The target is a fungal thioredoxin: MVQSVTSLSALQELISSGKPVAIDFYAVWCGPCKAISPKFEQWAAKYTGVTFIKVDVDQAAEIAGAMQITAMPTFMFFKDGKKVETVVGADPSKVEAAIAQIA

The starting minibinder is: DVMDRGRRELRALVDEARRSGKVSPEDIEKFERRFRYLRGNYRVLVRERGEAPAAEEIRRLFAELFRDIRRALQ

This is the structural model for those sequences.
Amino acid sequence: MVQSVTSLSALQELISSGKPVAIDFYAVWCGPCKAISPKFEQWAAKYTGVTFIKVDVDQAAEIAGAMQITAMPTFMFFKDGKKVETVVGADPSKVEAAIAQIA
Amino acid sequence: DVMDRGRRELRALVDEARRSGKVSPEDIEKFERRFRYLRGNYRVLVRERGEAPAAEEIRRLFAELFRDIRRALQ
């Protein structure tokens, strides 16, 4: 299940929690974000050892700023508390490859 | 080009929104932030798809943004 996160401190706690983390940075006005969202939910069910997070950049501007998000969607992948990969754009093959890398 | 035209139209609409008093400063900032993200998306689309497909998509997204601003002005 994909968790919604709105606070930077909550996000940082999840990143350091010991499980790999996959983050979908999105906005409600972003068509490509909406198109890929169902796949991200499917991957959350498939890769159960990974924590899946979604961040609405308009609801969580502090997170978007701290993570330097400049385009939508952006996906970030963390393992052992460290960022492993960033995927900019709604490319399902690249996103799943990055999920597999951290799983 | 499409970005220059989009920036000019955004500026005109934002200026009108500020003068009108009909749109809160918070909503104006939200519209301006949306434009900045669309600018980032355009750069990615040009790199991945080329200028013509990128321009077509970004025109559509700008049209949606500008429609939302005009609606807020009504």
């Amino acid at each position: 299940m994909v968790q919604s996160v709105t606070s930077l401190s909550a996000l940082q706690e999840l990143i350091s929690s010991g499980k790999p983390v996959a983050i979908d940075f999105y906005a409600v006005w972003c068509g490509p974000c909406k198109a890929i969202s169902p796949k991200f939910e499917q991957w959350a069910a498939k890769y159960t050892g990974v924590t899946f997070i979604k961040v609405d950049v308009d609801q969580a501007a502090e997170i978007a700023g701290a993570m330097q998000i400049t385009a939508m969607p952006t996906f970030m992948f963390f393992k052992d508390g460290k960022k492993v990969e960033t995927v900019v754009g709604a490319d399902p093959s690249k996103v799943e490859a990055a999920i597999a890398q951290i799983a | 080009d499409v970005m220059d035209r989009g920036r000019r139209e955004l500026r005109a609409l934002v200026d009108e929104a500020r003068r009108s008093g009909k749109v809160s400063p918070e909503d104006i900032e939200k519209f301006e932030r949306r434009f900045r993200y669309l600018r980032g998306n355009y750069r990615v689309l040009v790199r991945e798809r080329g200028e013509a497909p990128a321009a077509e998509e970004i025109r559509r997204l700008f049209a949606e943004l500008f429609r939302d601003i005009r609606r807020a002005l009504q």

All structures and changes in binding described here come from a model's predictions of the interface, and none is measured.

What does R34Q+Y37I+G40Q do to the starting design? Predicted binding is far weaker. In the binder's second helix, Arg34 rests against the target's Trp29, while Tyr37 lies among the target's Trp29, Val57, Ile69, Thr70 and Met72. Gly40 only grazes the target's Thr70 and Ala71. The model cannot place the variant reliably, so its new contacts are unknown. Isoleucine may cover this largely nonpolar patch less well than a flat aromatic ring, though any of the edits could contribute. The starting design remains the current lead.

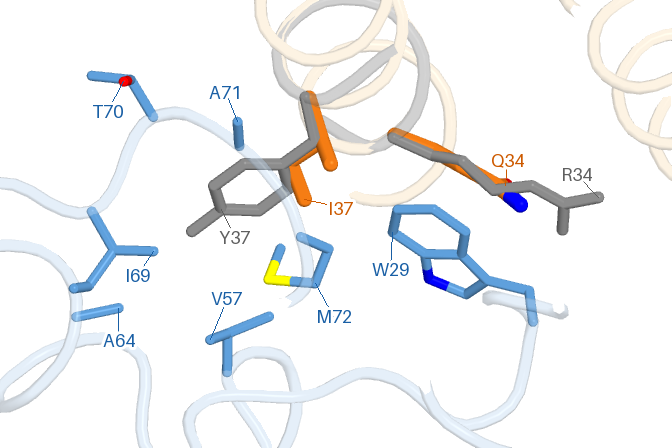
Y37I and R34Q are laid onto the earlier pose near target Trp29, Val57, Ile69, Thr70 and Met72, with old side chains gray, new ones orange and target residues blue. In every panel, a dashed line is a polar contact in that particular model; the description keeps to bonds found in a majority of the models.

How does R33K+Y37N+E48V fare? This variant is predicted to bind much more weakly, with no dependable pose, and is dropped. The binder's Arg33 forms a salt bridge with the target's Asp58, and its Glu48, further along the second helix, brushes the target's Val88. Lysine keeps the positive charge at 33, but small, polar asparagine offers little of Tyr37's packing surface. Losing that ring is a plausible cause, although it is not tested alone.

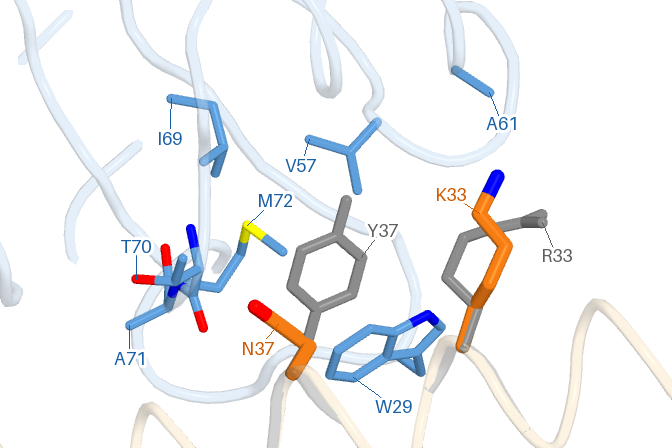
Y37N and R33K are overlaid on the earlier pose, with target Trp29, Val57, Ala61, Ile69, Thr70 and Met72.

What follows from R49Q+E64D+R71E? Computed binding is about the same. Binder position 49 is in the second helix and positions 64 and 71 are in the third. None makes a lasting contact before or after, which may be why even a charge reversal goes unnoticed. The current lead stays.

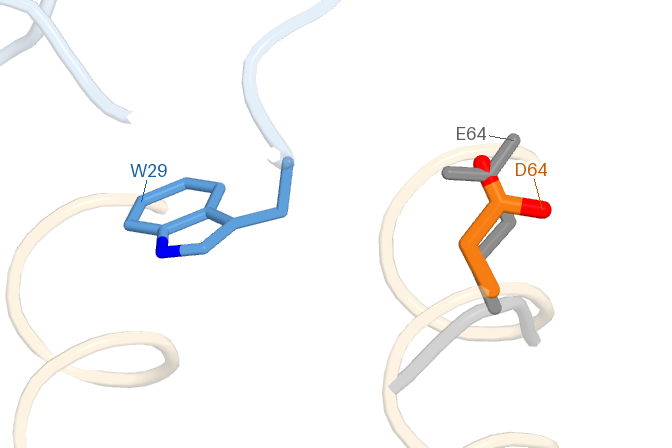
E64D is shown with the target's Trp29.

What is the effect of R7E+N41D+V44E+F62L? Computed binding goes down, the pose becomes uncertain, and the edits are discarded. The binder's Asn41, a helical turn beyond Tyr37, packs against the target's Ala71 and hydrogen bonds to the backbone of its Met72. Binder Val44 lightly touches target Ala71 and Val88, while Arg7 and Phe62 have no regular partner on the target. Aspartate lacks asparagine's hydrogen bond donor, and the edits at 41 and 44 both bring negative charge toward nonpolar residues. Either change could be costly.

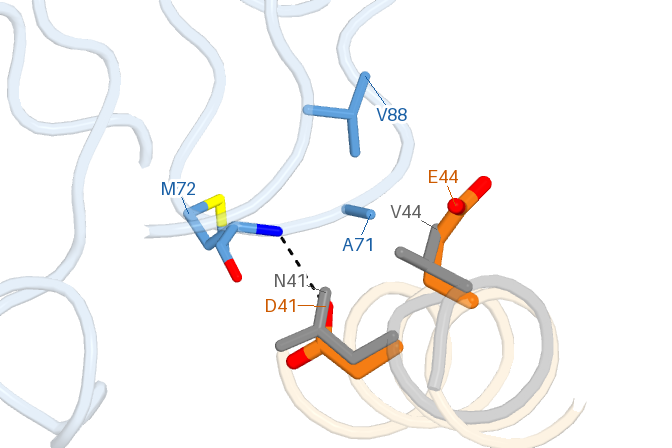
N41D and V44E appear beside target Ala71, Met72 and Val88.

Where does R36I+Y37W+V44I lead? The variant is predicted to bind far worse and is not kept. The binder's Arg36 only skims the target's Thr70, and Val44 is similarly peripheral, so suspicion falls on Tyr37. Tryptophan is aromatic too, but it is bulkier and lacks the hydroxyl, which suggests that the patch needs a particular shape. With no trustworthy pose, this remains an inference.

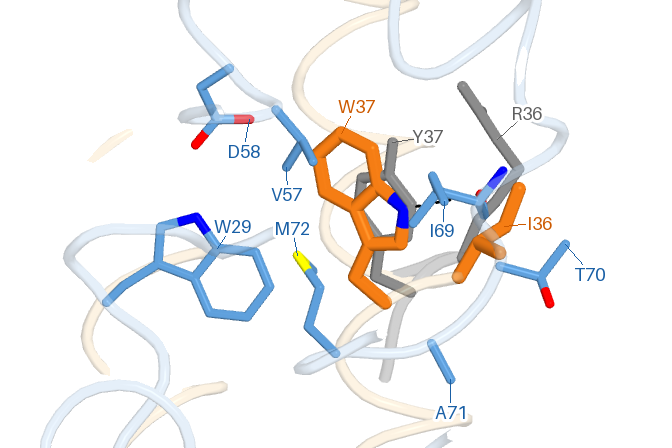
Y37W and R36I are drawn with target Trp29, Val57, Asp58, Ile69, Thr70 and Met72.

What happens with M3F+L45R? Predicted binding is weaker, and the current lead stands. Neither Met3, in the binder's first helix, nor Leu45, in its second, holds a steady contact with the target. The model is unsure where the variant sits, and the contacts do not explain the loss.

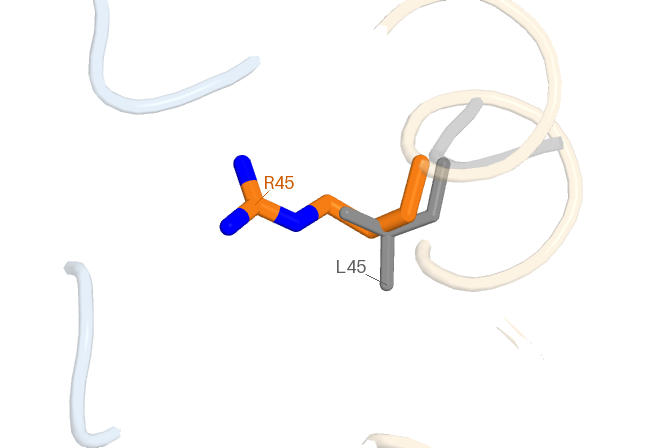
L45R is shown, with no target residue close enough to draw.

How does the design respond to R34L+G40N+N41D+E48L? Computed binding falls sharply, no reliable pose emerges, and the variant is set aside. All four edits lie along the binder's second helix. They replace Arg34, which lies on the target's Trp29, and Asn41, which bonds to the target's Met72 backbone. They also add bulk at Gly40 and remove the charge of Glu48, both marginal contacts. N41D again accompanies a loss, though it cannot be singled out.

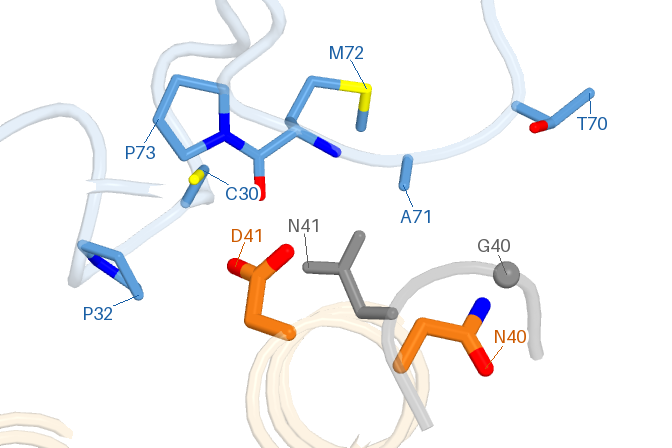
N41D and G40N are seen near target Cys30, Pro32, Thr70, Ala71, Met72 and Pro73.

What comes of R36Q+A55I+L61D+Q74R? The variant is predicted to bind more tightly and becomes the current lead. The binder's Gln36 grazes the target's Thr70 just as arginine did. Binder positions 55 and 61, in the third helix, and 74, at the chain's end, have no steady contact before or after. The contacts do not account for the gain. Indeed, binder Arg33 loses its salt bridge to target Asp58, so that bridge appears dispensable.

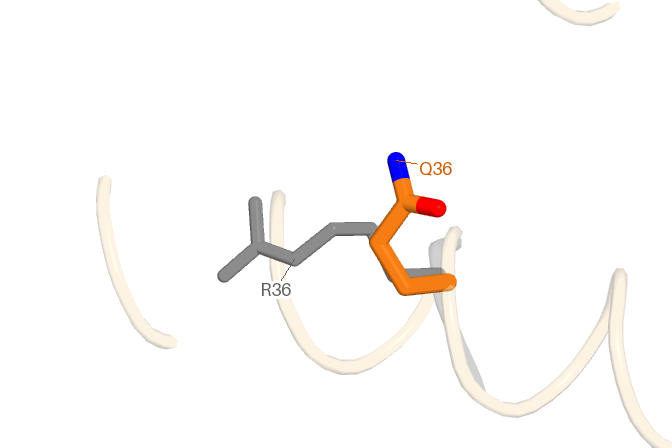
R36Q is pictured without target residues, as none is near enough to draw.

What does R33Q+R34V+L38W+V44L bring? Predicted binding is much weaker, and the edits are dropped. In the current lead, binder Arg33 only brushes target Asp58 and Ala61, and Val44 brushes target Val88. Binder Arg34 packs against target Trp29, with Leu38 just touching it. Valine shortens one neighbor of that ring while tryptophan greatly enlarges the other, which could spoil the fit, but the variant's position is too uncertain to tell.

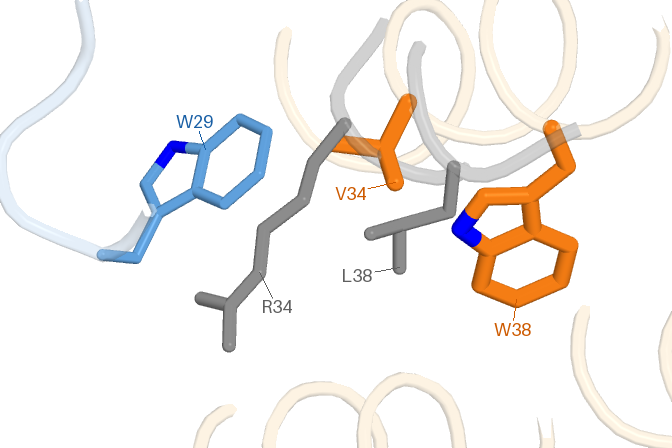
L38W and R34V are superimposed on the earlier pose beside target Trp29.

How does P25R+L45R+E64D turn out? Computed binding goes up, making this the current lead. Binder positions 25 and 45, in the second helix, and 64, in the third, make no lasting contact before or after, so the contacts offer no explanation. L45R was earlier part of a loss and E64D part of a neutral variant, a reminder that a group's outcome is no verdict on each member.

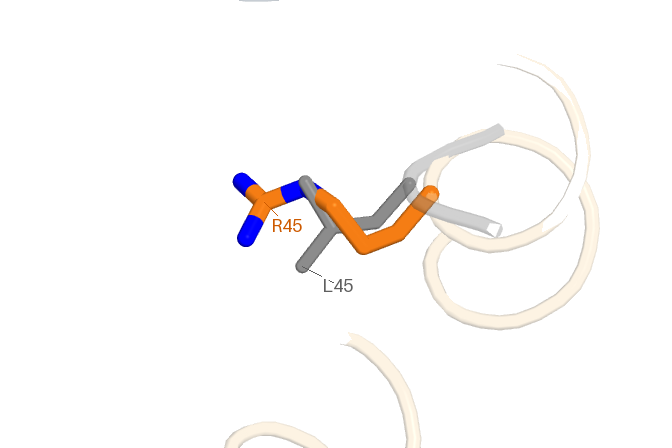
L45R is displayed with no target residue in drawing range.

What is the outcome of R33D+N41V+V44I? The variant is predicted to bind far more weakly, cannot be placed with confidence, and is discarded. Valine at binder position 41 has no polar group to continue asparagine's hydrogen bond to the target's Met72 backbone. Aspartate at 33 may also be repelled by the target's Asp58, which arginine lightly touched. Isoleucine adds a little bulk at 44, where valine just reached target Ala71 and Val88.

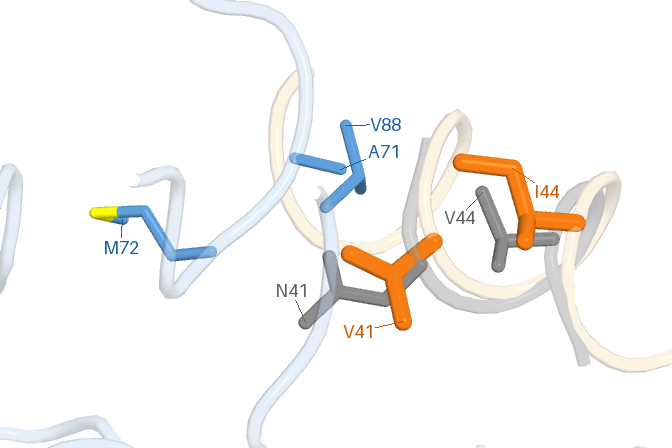
V44I and N41V are laid onto the earlier pose next to target Ala71, Met72 and Val88.

What does V23L+N41D+R45L change? Computed binding drops steeply, so the current lead is retained. The binder's Val23, in a loop, and Arg45 have no steady target contact, leaving Asn41 as the only edited residue with a clear role at the interface. No dependable pose is found, but this is the strongest hint so far that the target's backbone around Met72 prefers a neutral amide to a carboxylate.

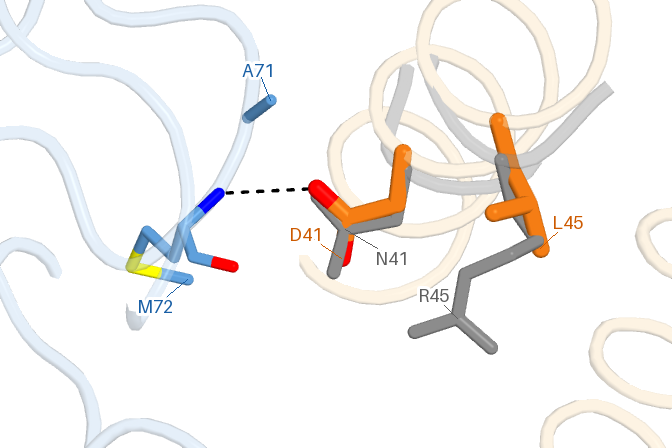
N41D and R45L are shown with target Ala71 and Met72.

How does M3F+A12R+Y42F compare? It is predicted to bind better and takes over as the current lead. Binder positions 3 and 12, in the first helix, and 42, in the second, stay out of steady contact, and Asn41 stops packing against the target's Ala71. An effect on how the binder's helices fit together is possible, but the contacts do not explain the gain. Phe3 and Arg45, which lowered predicted binding when added together to the start, now coexist, so their effect seems to depend on context.

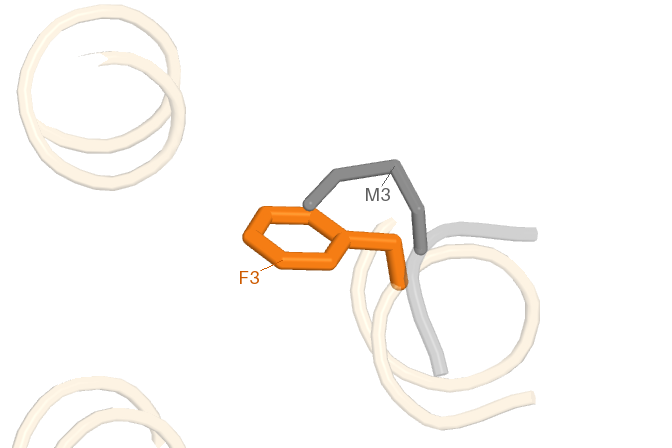
M3F is shown, with no target residue near enough to include.

What happens under R33Y+V44W? Predicted binding is far weaker, and neither edit is kept. Binder Arg33 lightly touches target Asp58 and Ala61, while Val44 skims target Ala71, Val88 and Gly89. Large rings might seem a way to build on such slight contacts, yet the variant has no reliable pose. There may be too little room at one or both sites.

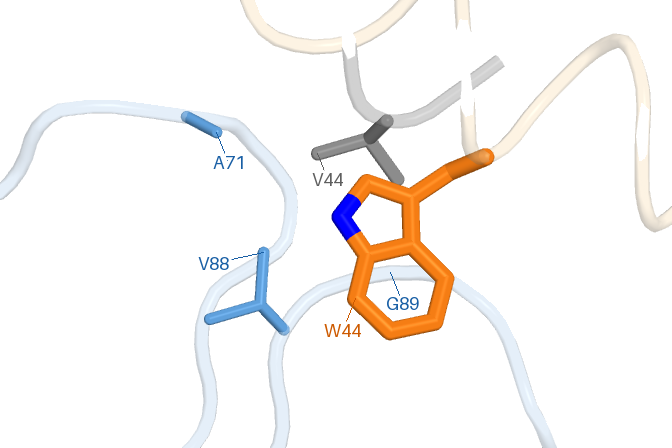
V44W is drawn near target Ala71, Val88 and Gly89.

What is the result of R34K+E57S? The variant is predicted to bind much worse and is dropped. The binder's Lys34 still packs on the target's Trp29, while Ser57, in the third helix, loses the light touch that glutamate had on the target's Pro32. These changes look modest for so large a loss. Arginine's flat guanidinium group may suit a tryptophan ring better than lysine's amine does, but the shortening at 57 could matter too.

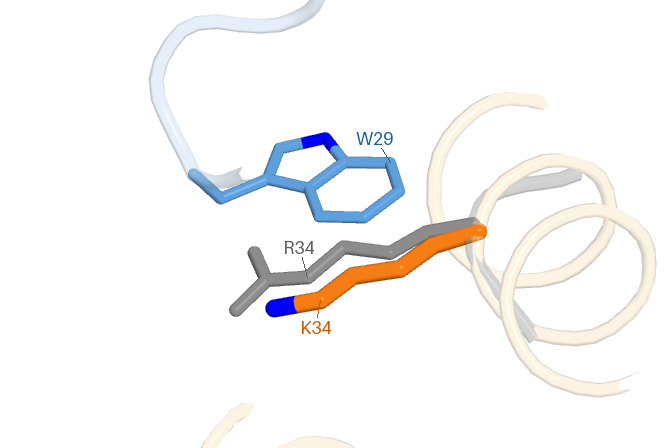
R34K appears beside the target's Trp29.

How does Q36P+R45L perform? Predicted binding is stronger, and this becomes the current lead. The binder's Pro36 grazes the target's Thr70 as glutamine did. Binder Arg45 has by now come to pack on the target's Pro32, and the restored leucine only brushes it. The contacts therefore do not explain the gain. Proline usually disturbs a helix and might adjust how this one lies, but neither edit can be credited alone.

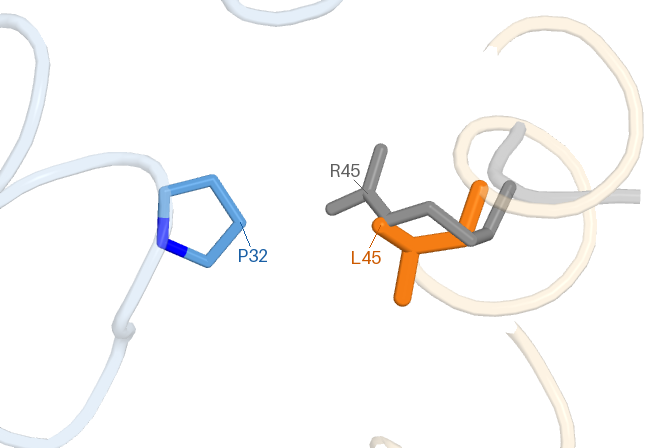
R45L is shown next to the target's Pro32.

What does N41V+L45W+E57M do? Computed binding goes down a long way, the pose is uncertain, and the current lead holds. Valine removes the side chain through which binder Asn41 bonds to the target's Met72 backbone. The other edits change the neighbors of the target's Pro32, which binder Leu45 brushes and Glu57 now packs against. Added nonpolar surface apparently does not make up for what is lost.

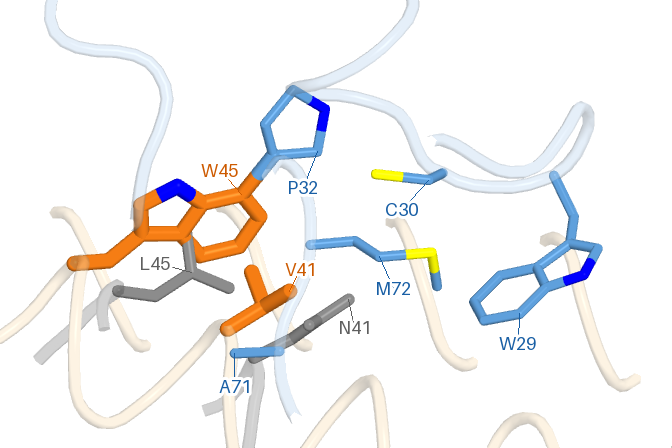
N41V and L45W are seen with target Trp29, Cys30, Pro32, Ala71 and Met72.

Where does R33A+L38M+L45F leave the design? The variant is predicted to bind much more weakly and is not adopted. Binder Leu38 packs against target Trp29 in the current lead, and flexible methionine may fit there less snugly. Alanine gives up Arg33's reach toward target Asp58 and Ala61, while phenylalanine at 45 adds bulk near target Pro32. Without a dependable pose, these possibilities cannot be separated.

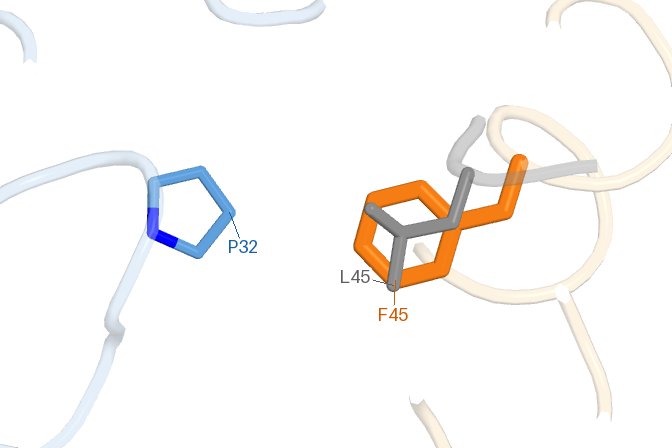
L45F is pictured with the target's Pro32.

What follows from R33K+E48D+D61H? Predicted binding is far weaker, and the edits are discarded. In the current lead, binder Glu48 hydrogen bonds to the backbone of target Ala90. Aspartate, one carbon shorter, makes no steady contact, presumably because it cannot reach. Binder Lys33 still brushes target Ala61 but no longer Asp58, and binder His61 grazes target Pro32 where aspartate grazed Trp29. Binder Leu38 also stops packing on that tryptophan, so several losses may add up.

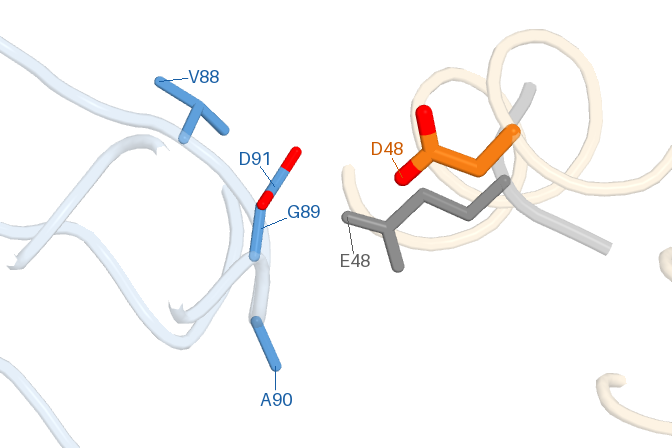
E48D is drawn beside target Val88, Gly89, Ala90 and Asp91.

The best design overall is the lead produced by Q36P+R45L: DVFDRGRRELRRLVDEARRSGKVSREDIEKFERRFPYLRGNFRVLVRERGEAPAIEEIRRDFADLFRDIRRALR

It differs from the start by M3F+A12R+P25R+R36P+Y42F+A55I+L61D+E64D+Q74R, with position 45 back at leucine. It is predicted to bind far more tightly than the start, and the model is confident of its interface.

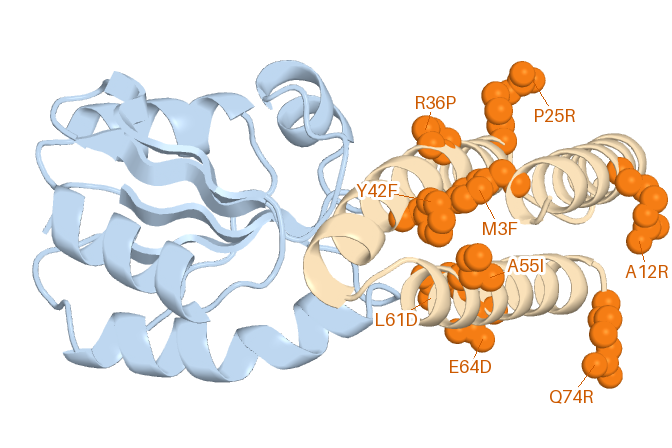
The whole final complex shows the target in pale blue and the binder in pale orange, with side chains that differ from the start as orange spheres.

The predictions favor a binder that lays one helix across the target's Trp29 and the loop from Ile69 to Met72. At binder position 37 they favor tyrosine, which spans target Trp29, Val57, Ile69, Thr70 and Met72. Binder Arg34 and Leu38 add a long, flat-tipped side chain and a compact nonpolar one against that tryptophan. Two target backbone sites take polar partners: the neutral amide of binder Asn41 at Met72, and the long carboxylate of binder Glu48 at Ala90. Binder Lys30 packs against target Asp58, and Glu57, from the third helix, against target Pro32.

The predictions disfavor smaller or bulkier replacements for Tyr37, aspartate or valine at 41, shorter side chains at 48 and 57, and large rings at 38, 44 and 45. Every variant replacing Arg33, Arg34 or Val44 also has weaker predicted binding. Since edits always come in groups, these preferences are inferences. The computed gains come from keeping the central contacts and varying positions at or beyond the edge of the interface.